Interviewer: What is the target, and where does the binder sit?

Designer: It is a death-on-curing family toxin of a type II toxin-antitoxin system, from a Deltaproteobacteria bacterium. The binder, a nanobody, is modelled against the toxin's proline-containing C-terminal tail, the helix before it, and neighbouring segments including the N-terminus. Every structure and outcome here is a prediction, with no measured affinity behind it.

Interviewer: The target sequence is: MSREIVWIPKLVALRVHAEQLRRHGGEDGMLNERILDSALARARTMVGYLPGAPLEELAASMAVAIAKGHAFVDGNKRTACVVSLMFLRLNGIEISASEDDLAAVFEDIAAGRMLESGLAQWFAENTLPPEW

The starting nanobody is: QVQLQESGGGLVQAGGSLRLSCAASERLSSFLWMGWFRQAPGREREFLAQINWIGGKTYYAESVKDRTTISRDNAKNTVYLEMNNLNADDTGIYFCAALDRYLARSGRRYTYWGQGTQVTVSS

Here is the predicted structure of the unmutated complex.
């Protein structure tokens, strides 16, 4: 049985960014599109080197790269949050956390107070239990 | 191929206790959640308890939470179920289940199930 991961397409990430600006404001614009390309490809590269990499580590890799990479003028933090949660959900993992908890975690990521490994651990600790 | 093997079942006296073990055949880090279920003849499978493998967070069915403990031993790749004050309604087949961290995209449902171990409570 082969592992099959559902990846976030670039167009989807761009739509997420546009929606975050629509909902929360901020200046539209792309500062460096190659940073977004790299952020989305990063988790695929991780699987190439580490075929057993957990889904929450892949999500954290993309989230940190987007949140800190400055691909966009504004909305990098919020885009990182939504894209990483969407990635997890598409792959069967739902995160159970309040909006305040999510905001605090992604603020810590953007400020450098939490590292990629810390975010991966936080995702793993805050999953919703499986349905039966 | 992941396999889960339950053990520790058998005949137990009413008012007594059970301790079930579930040994997994795969790496310690292969799962995000593990859980215990049971099924009496002619009834639907009933959730008992589940544990987040990494963080250790536990959830229990309300009907059994006061007398049930789920725990894990990461070094032995084993999950345990302890239940006290047993009665006839606790008779059934007890199943271990695990959610694969890498194949979980099928809607947050347990991926692997053990064969089950029979627990029979006598008076």
């Amino acid at each position: 049985m082969s592992r099959e991961i559902v990846w976030i397409p670039k167009l989807v990430a761009l739509r997420v960014h546009a929606e975050q600006l629509r909902r929360h404001g901020g200046e539209d614009g792309m500062l460096n599109e190659r940073i977004l390309d790299s952020a989305l490809a990063r988790a695929r590269t991780m699987v190439g080197y580490l075929p057993g990499a957990p889904l929450e580590e892949l999500a954290a890799s993309m989230a940190v790269a987007i949140a800190k990479g400055h691909a966009f003028v504004d909305g990098n933090k919020r885009t990182a949050c939504v894209v990483s949660l969407m990635f997890l959900r598409l792959n069967g993992i739902e995160i159970s956390a309040s909006e305040d908890d999510l905001a605090a975690v992604f603020e810590d990521i953007a400020a450098g107070r939490m590292l990629e490994s810390g975010l991966a651990q936080w995702f793993a600790e805050n999953t919703l239990p499986p349905e039966w | 191929q992941v396999q889960l093997q339950e053990s520790g079942g058998g005949l137990v006296q009413a008012g007594g206790s059970l301790r079930l073990s579930c040994a997994a055949s795969e790496r310690l880090s292969s799962f995000l959640w593990m859980g215990w279920f049971r099924q009496a003849p002619g009834r639907e499978r009933e959730f008992l308890a589940q544990i987040n493998w990494i963080g250790g967070k536990t959830y229990y069915a309300e009907s059994v939470k006061d007398r049930t403990t789920i725990s894990r031993d990461n070094a032995k790749n084993t999950v345990y179920l302890e239940m006290n004050n047993l009665n006839a309604d606790d008779t059934g087949i007890y199943f271990c289940a695990a959610l694969d961290r890498y194949l979980a995209r099928s809607g947050r449902r347990y991926t692997y199930w053990g064969q089950g171990t029979q627990v029979t409570v006598s008076s």

Numbering runs sequentially along each chain, not by an antibody scheme. What does Ala104Val in CDR3 do?

Designer: It ranks about level, so the starting design remains the incumbent. Alanine only grazes the target's Asn91 and Gly92, while valine rests against Ile5, Leu55 and Asn91. The backbone of binder Tyr102 also gains a hydrogen bond to target Arg3. The added contact brings no evident benefit.

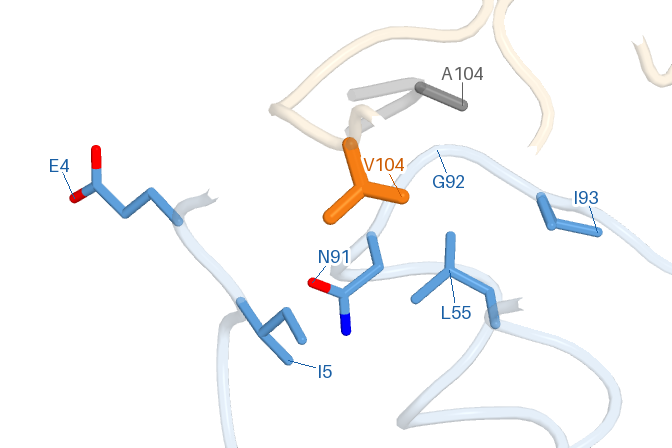
Ala104Val is shown with the old side chain gray, the new one orange, and target residues including Ile5, Leu55 and Asn91 blue. The close-ups each come from a single predicted structure, whose polar contacts are dashed; the text follows the consensus of the predictions, so the two can differ.

Interviewer: And Trp33Phe, in CDR1?

Designer: That mutant ranks worse. Tryptophan lies along the target's Leu128, Pro129 and Pro130, and hydrogen-bonds to Thr127 and the Leu128 backbone. With phenylalanine, the complex cannot be placed reliably. Its smaller ring, which lacks a hydrogen-bond donor, probably cannot stand in for the indole.

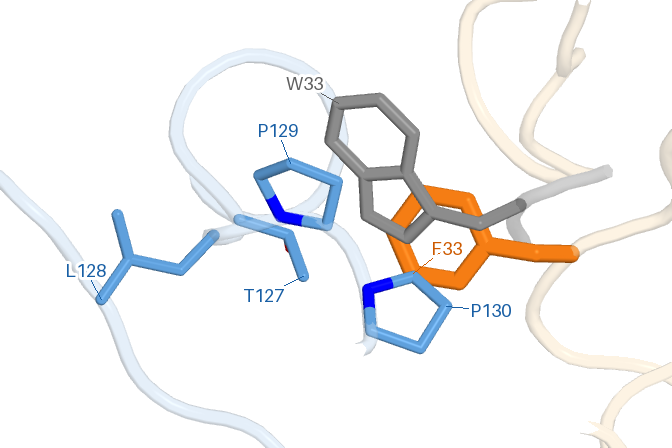
Trp33Phe is shown beside target Thr127, Leu128, Pro129 and Pro130.

Interviewer: What about Tyr102Leu in CDR3?

Designer: The predicted effect is neutral, and the incumbent stays. Tyrosine contacts target Arg3, Ala53 and Pro54, whereas leucine keeps only Arg3. Binder Asp100 gains a salt bridge to Arg3, and binder Arg101 reaches target Pro51 and Gly52. However, binder Asn52 loses its hydrogen bonds to target Ala124 and Thr127. The gains and losses may cancel.

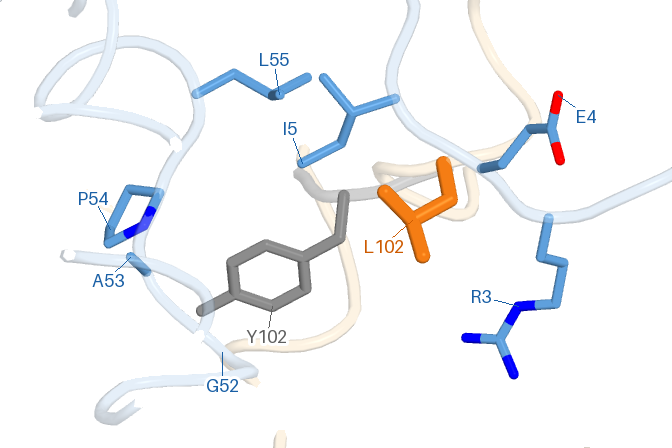
Tyr102Leu is shown near target Arg3, Ala53 and Pro54.

Interviewer: How does Trp33Met fare?

Designer: It scores below the incumbent. Tryptophan's contacts with the tail give way to an uncertain binding arrangement. Methionine is hydrophobic but flexible, and presumably misses both the flat face that suits prolines and the indole's hydrogen bonding.

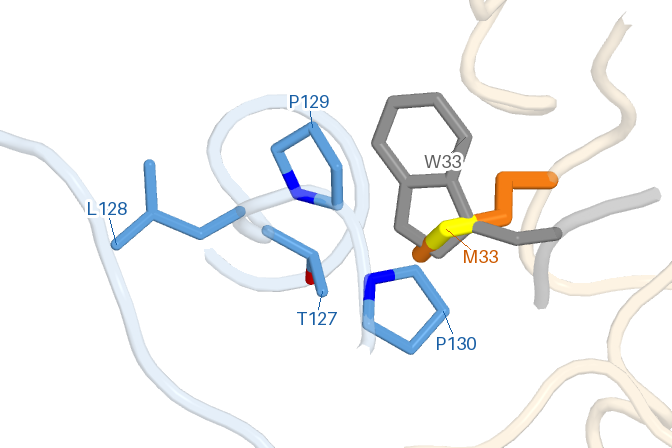
Trp33Met is shown with the target stretch from Thr127 to Pro130.

Interviewer: And Leu99Ile, in CDR3?

Designer: It comes out behind in the prediction. Leucine sits against target Pro130, and the isoleucine mutant yields no trustworthy placement. The two are the same size, so branching closer to the backbone may spoil the fit or alter the loop.

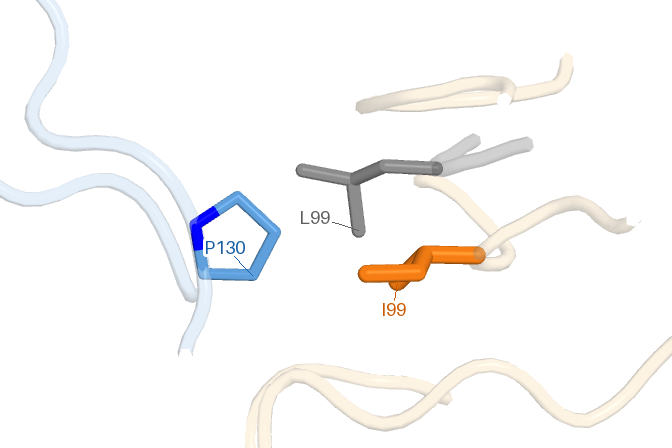
Leu99Ile is shown next to target Pro130.

Interviewer: What happens with Ser106Gly, in the same loop?

Designer: It ranks better and becomes the incumbent. Neither serine nor glycine touches the target consistently, so contacts don't explain this. Glycine allows backbone angles that other residues resist, which might help CDR3 settle.

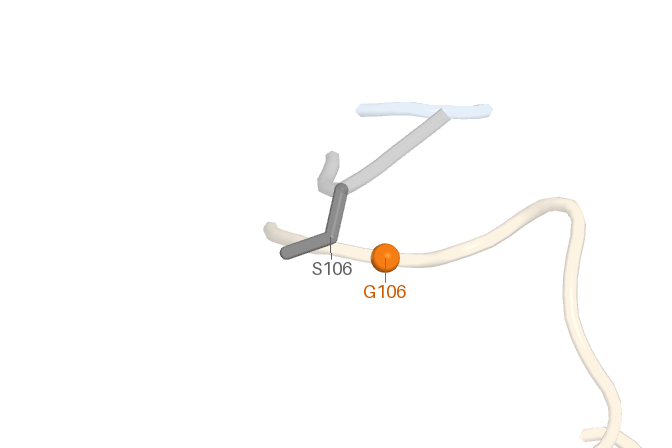
Ser106Gly is shown with no target residue close enough to draw.

Interviewer: With Gly106 in place, what does Ile54Arg in CDR2 do?

Designer: The predicted effect is negative. Isoleucine leans on the target helix at Ala124 and Glu125, while arginine contacts Gln121 instead. Binder Trp53 now meets Ala124, but binder Asn52 loses its hydrogen bonds to Ala124 and Thr127. A long, charged side chain seems to disturb the seating of CDR2, even with a glutamate nearby.

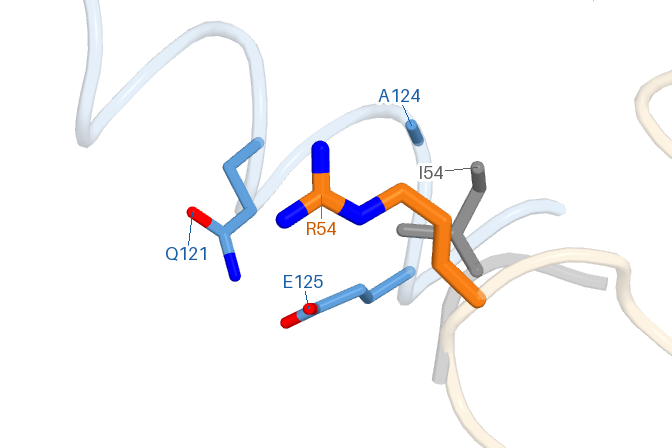
Ile54Arg is shown beside target Gln121, Ala124 and Glu125.

Interviewer: And Gln50Asn, also in CDR2?

Designer: By the model, it is less likely to bind. Glutamine brushes target Pro129, Pro130 and Trp132, and the shorter asparagine brushes only the prolines. Reach may matter, though the contacts explain little, since binder Trp33 gains a hydrogen bond to the target's Leu128 backbone and binder Arg108 gains contact with target Glu94.

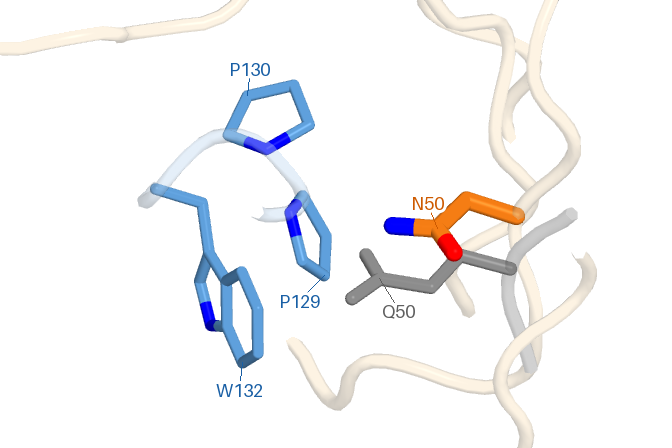
Gln50Asn is shown with target Pro129, Pro130 and Trp132.

Interviewer: How about Arg109Asp in CDR3?

Designer: It scores about the same and is not carried forward. Arginine lightly touches target Pro130 and Glu131, and aspartate skims only Glu131. Binder Arg108 loses its hydrogen bond to the target's Pro129 backbone. Tolerance of a charge reversal suggests that position 109 is peripheral.

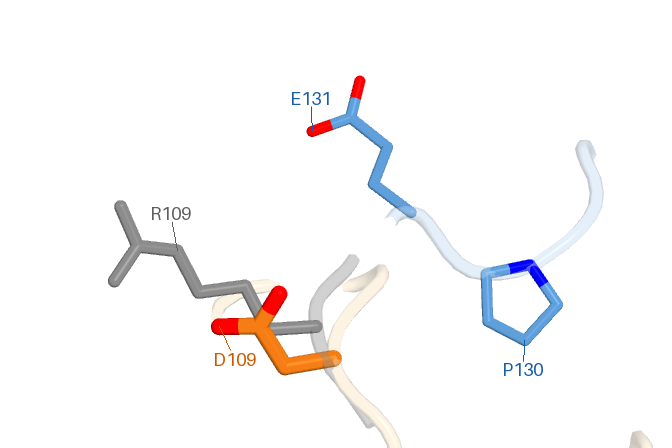
Arg109Asp is shown near target Pro130 and Glu131.

Interviewer: What does Trp33Tyr give?

Designer: It ranks far worse. The incumbent's tryptophan hydrogen-bonds to target Thr127 and covers Leu128 through Pro130, while tyrosine leaves the docking unresolved. Tyrosine has both a ring and a donor, so I infer that the indole's particular size and geometry matter.

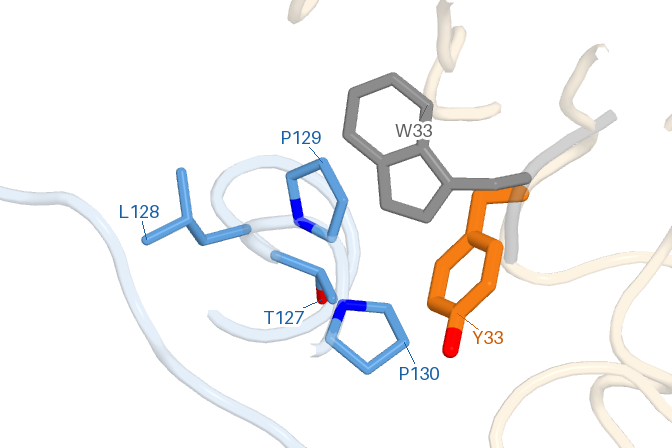
Trp33Tyr is shown alongside target Thr127, Leu128, Pro129 and Pro130.

Interviewer: And Asn52Ile, in CDR2?

Designer: It scores far below the incumbent. Asparagine hydrogen-bonds to the target's Ala124 backbone and to Thr127, and touches Glu125. No dependable complex emerges with isoleucine. Its side chain cannot make those bonds and probably leaves polar target groups without a partner.

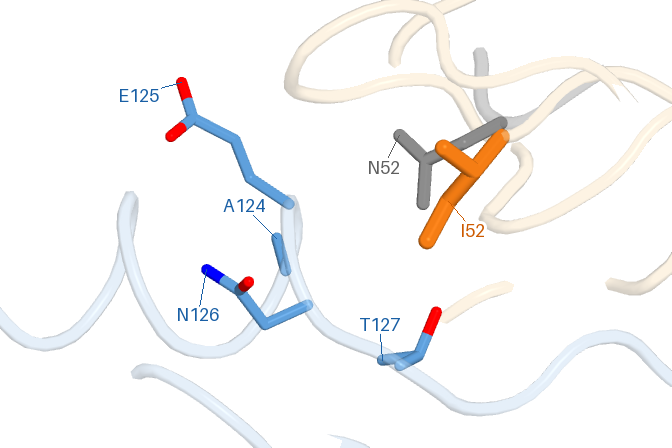
Asn52Ile is laid onto the earlier design's pose, beside target Ala124, Glu125, Asn126 and Thr127.

Interviewer: What about Tyr102Asp?

Designer: This mutant comes out behind. Tyrosine lies against target Gly52, Ala53 and Pro54, whereas the aspartate mutant has no reliable placement. A short carboxylate may be costly to bury there, and the target's Glu56 might repel it.

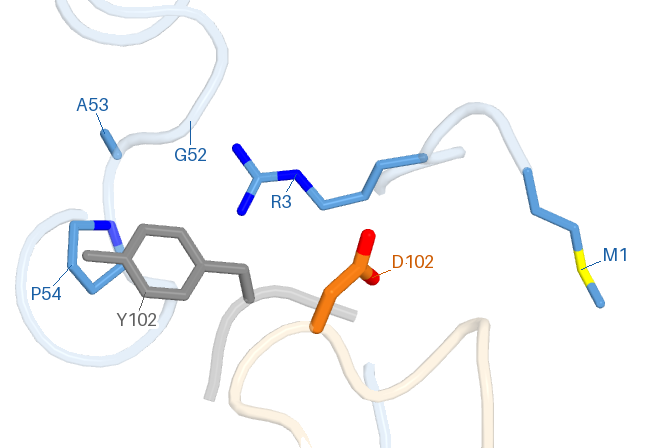
Tyr102Asp is shown near target Arg3, Gly52, Ala53 and Pro54.

Interviewer: And Tyr102Arg?

Designer: It scores above the incumbent, so Arg102 is carried forward with Gly106. Of tyrosine's contacts with target Gly52, Ala53 and Pro54, arginine keeps only Gly52. Elsewhere, binder Arg101 gains a backbone-to-backbone hydrogen bond with target Leu55, and binder Trp33 bonds to the target's Leu128 backbone. The benefit may therefore be indirect. Positive charge could also help, given the leucine and aspartate results, but Arg102 shows no salt bridge.

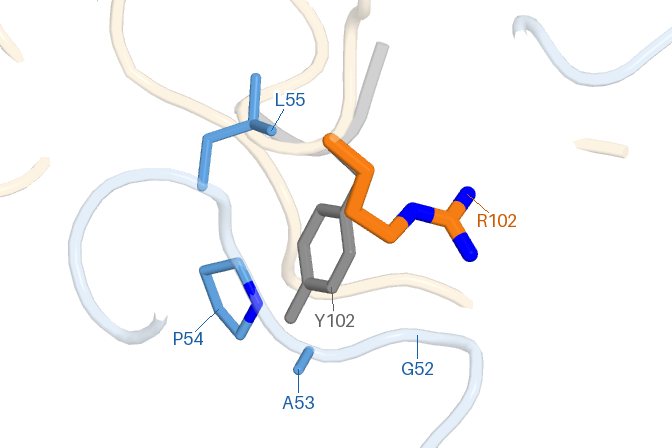
Tyr102Arg is shown with target Gly52, Ala53, Pro54 and Leu55.

Interviewer: How does Ile54Val fare?

Designer: It ranks far better and becomes the incumbent. Valine keeps isoleucine's contacts with target Ala124 and Glu125, and the gains appear over in CDR3. Binder Leu103 meets target Ser2, while binder Ala104 touches target Ile5 and forms a backbone-to-backbone hydrogen bond with Arg3. Perhaps a compact side chain lets the whole nanobody sit more snugly, which would also fit arginine's poorer showing at this position.

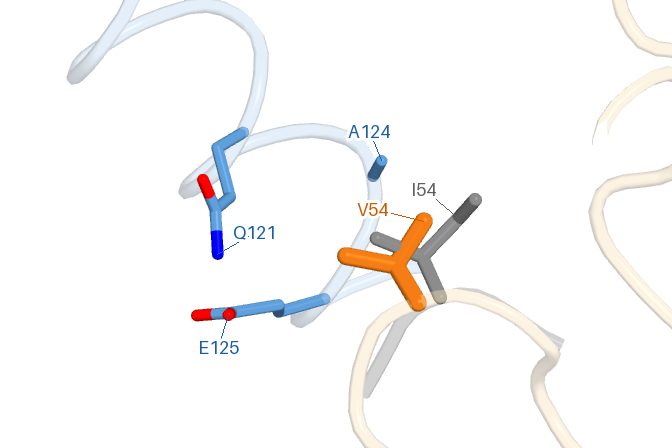
Ile54Val is shown beside target Gln121, Ala124 and Glu125.

Interviewer: And Arg102Val?

Designer: The predicted effect is negative, so arginine stays. Both side chains touch target Gly52, but with valine, binder Ala104 no longer nestles against target Arg3. Losing the charge or adding a branch near the backbone may shift the loop.

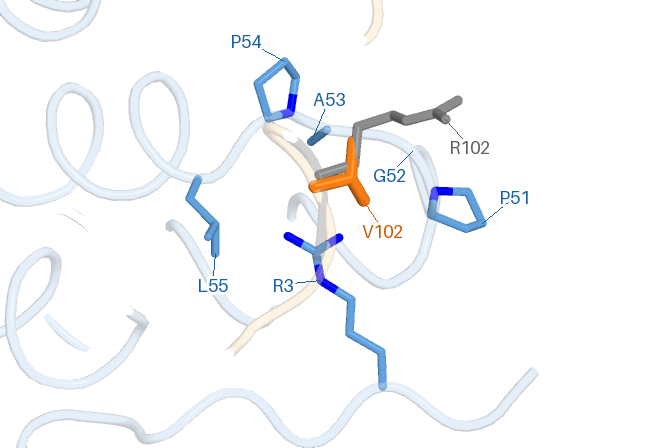
Arg102Val is shown near target Arg3 and the stretch from Pro51 to Leu55.

Interviewer: Which design is best overall?

Designer: Ile54Val+Tyr102Arg+Ser106Gly, which ranks far better than the start and has a confidently predicted interface. Its sequence is: QVQLQESGGGLVQAGGSLRLSCAASERLSSFLWMGWFRQAPGREREFLAQINWVGGKTYYAESVKDRTTISRDNAKNTVYLEMNNLNADDTGIYFCAALDRRLARGGRRYTYWGQGTQVTVSS

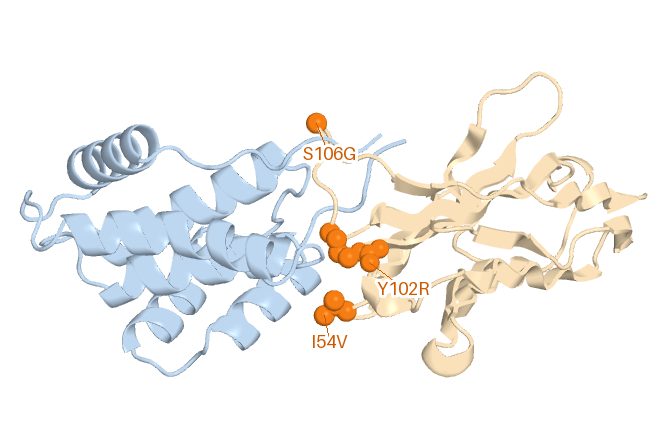
The whole final complex is shown with the target pale blue, the binder pale orange, and the side chains changed by Ile54Val+Tyr102Arg+Ser106Gly as orange spheres.

Interviewer: What does this target want from a binder?

Designer: The predictions favor a close fit around its tail and the helix before it. On the binder, that means tryptophan at 33 to cover the prolines and donate a hydrogen bond, asparagine at 52 for polar contacts, glutamine at 50, and leucine at 99. In the model, binder Phe37 and Phe47 also hold target Trp132, while binder Arg101 and Arg108 form salt bridges with target Glu56 and Glu131 respectively, though no mutant tests those positions.

Around that core, the predictions favor a compact valine at 54, arginine at 102 and glycine at 106. They disfavor phenylalanine, methionine or tyrosine at 33, isoleucine at 52 or 99, a shorter amide at 50, arginine at 54, and aspartate or valine at 102. Valine at 104 and a reversed charge at 109 bring no predicted gain.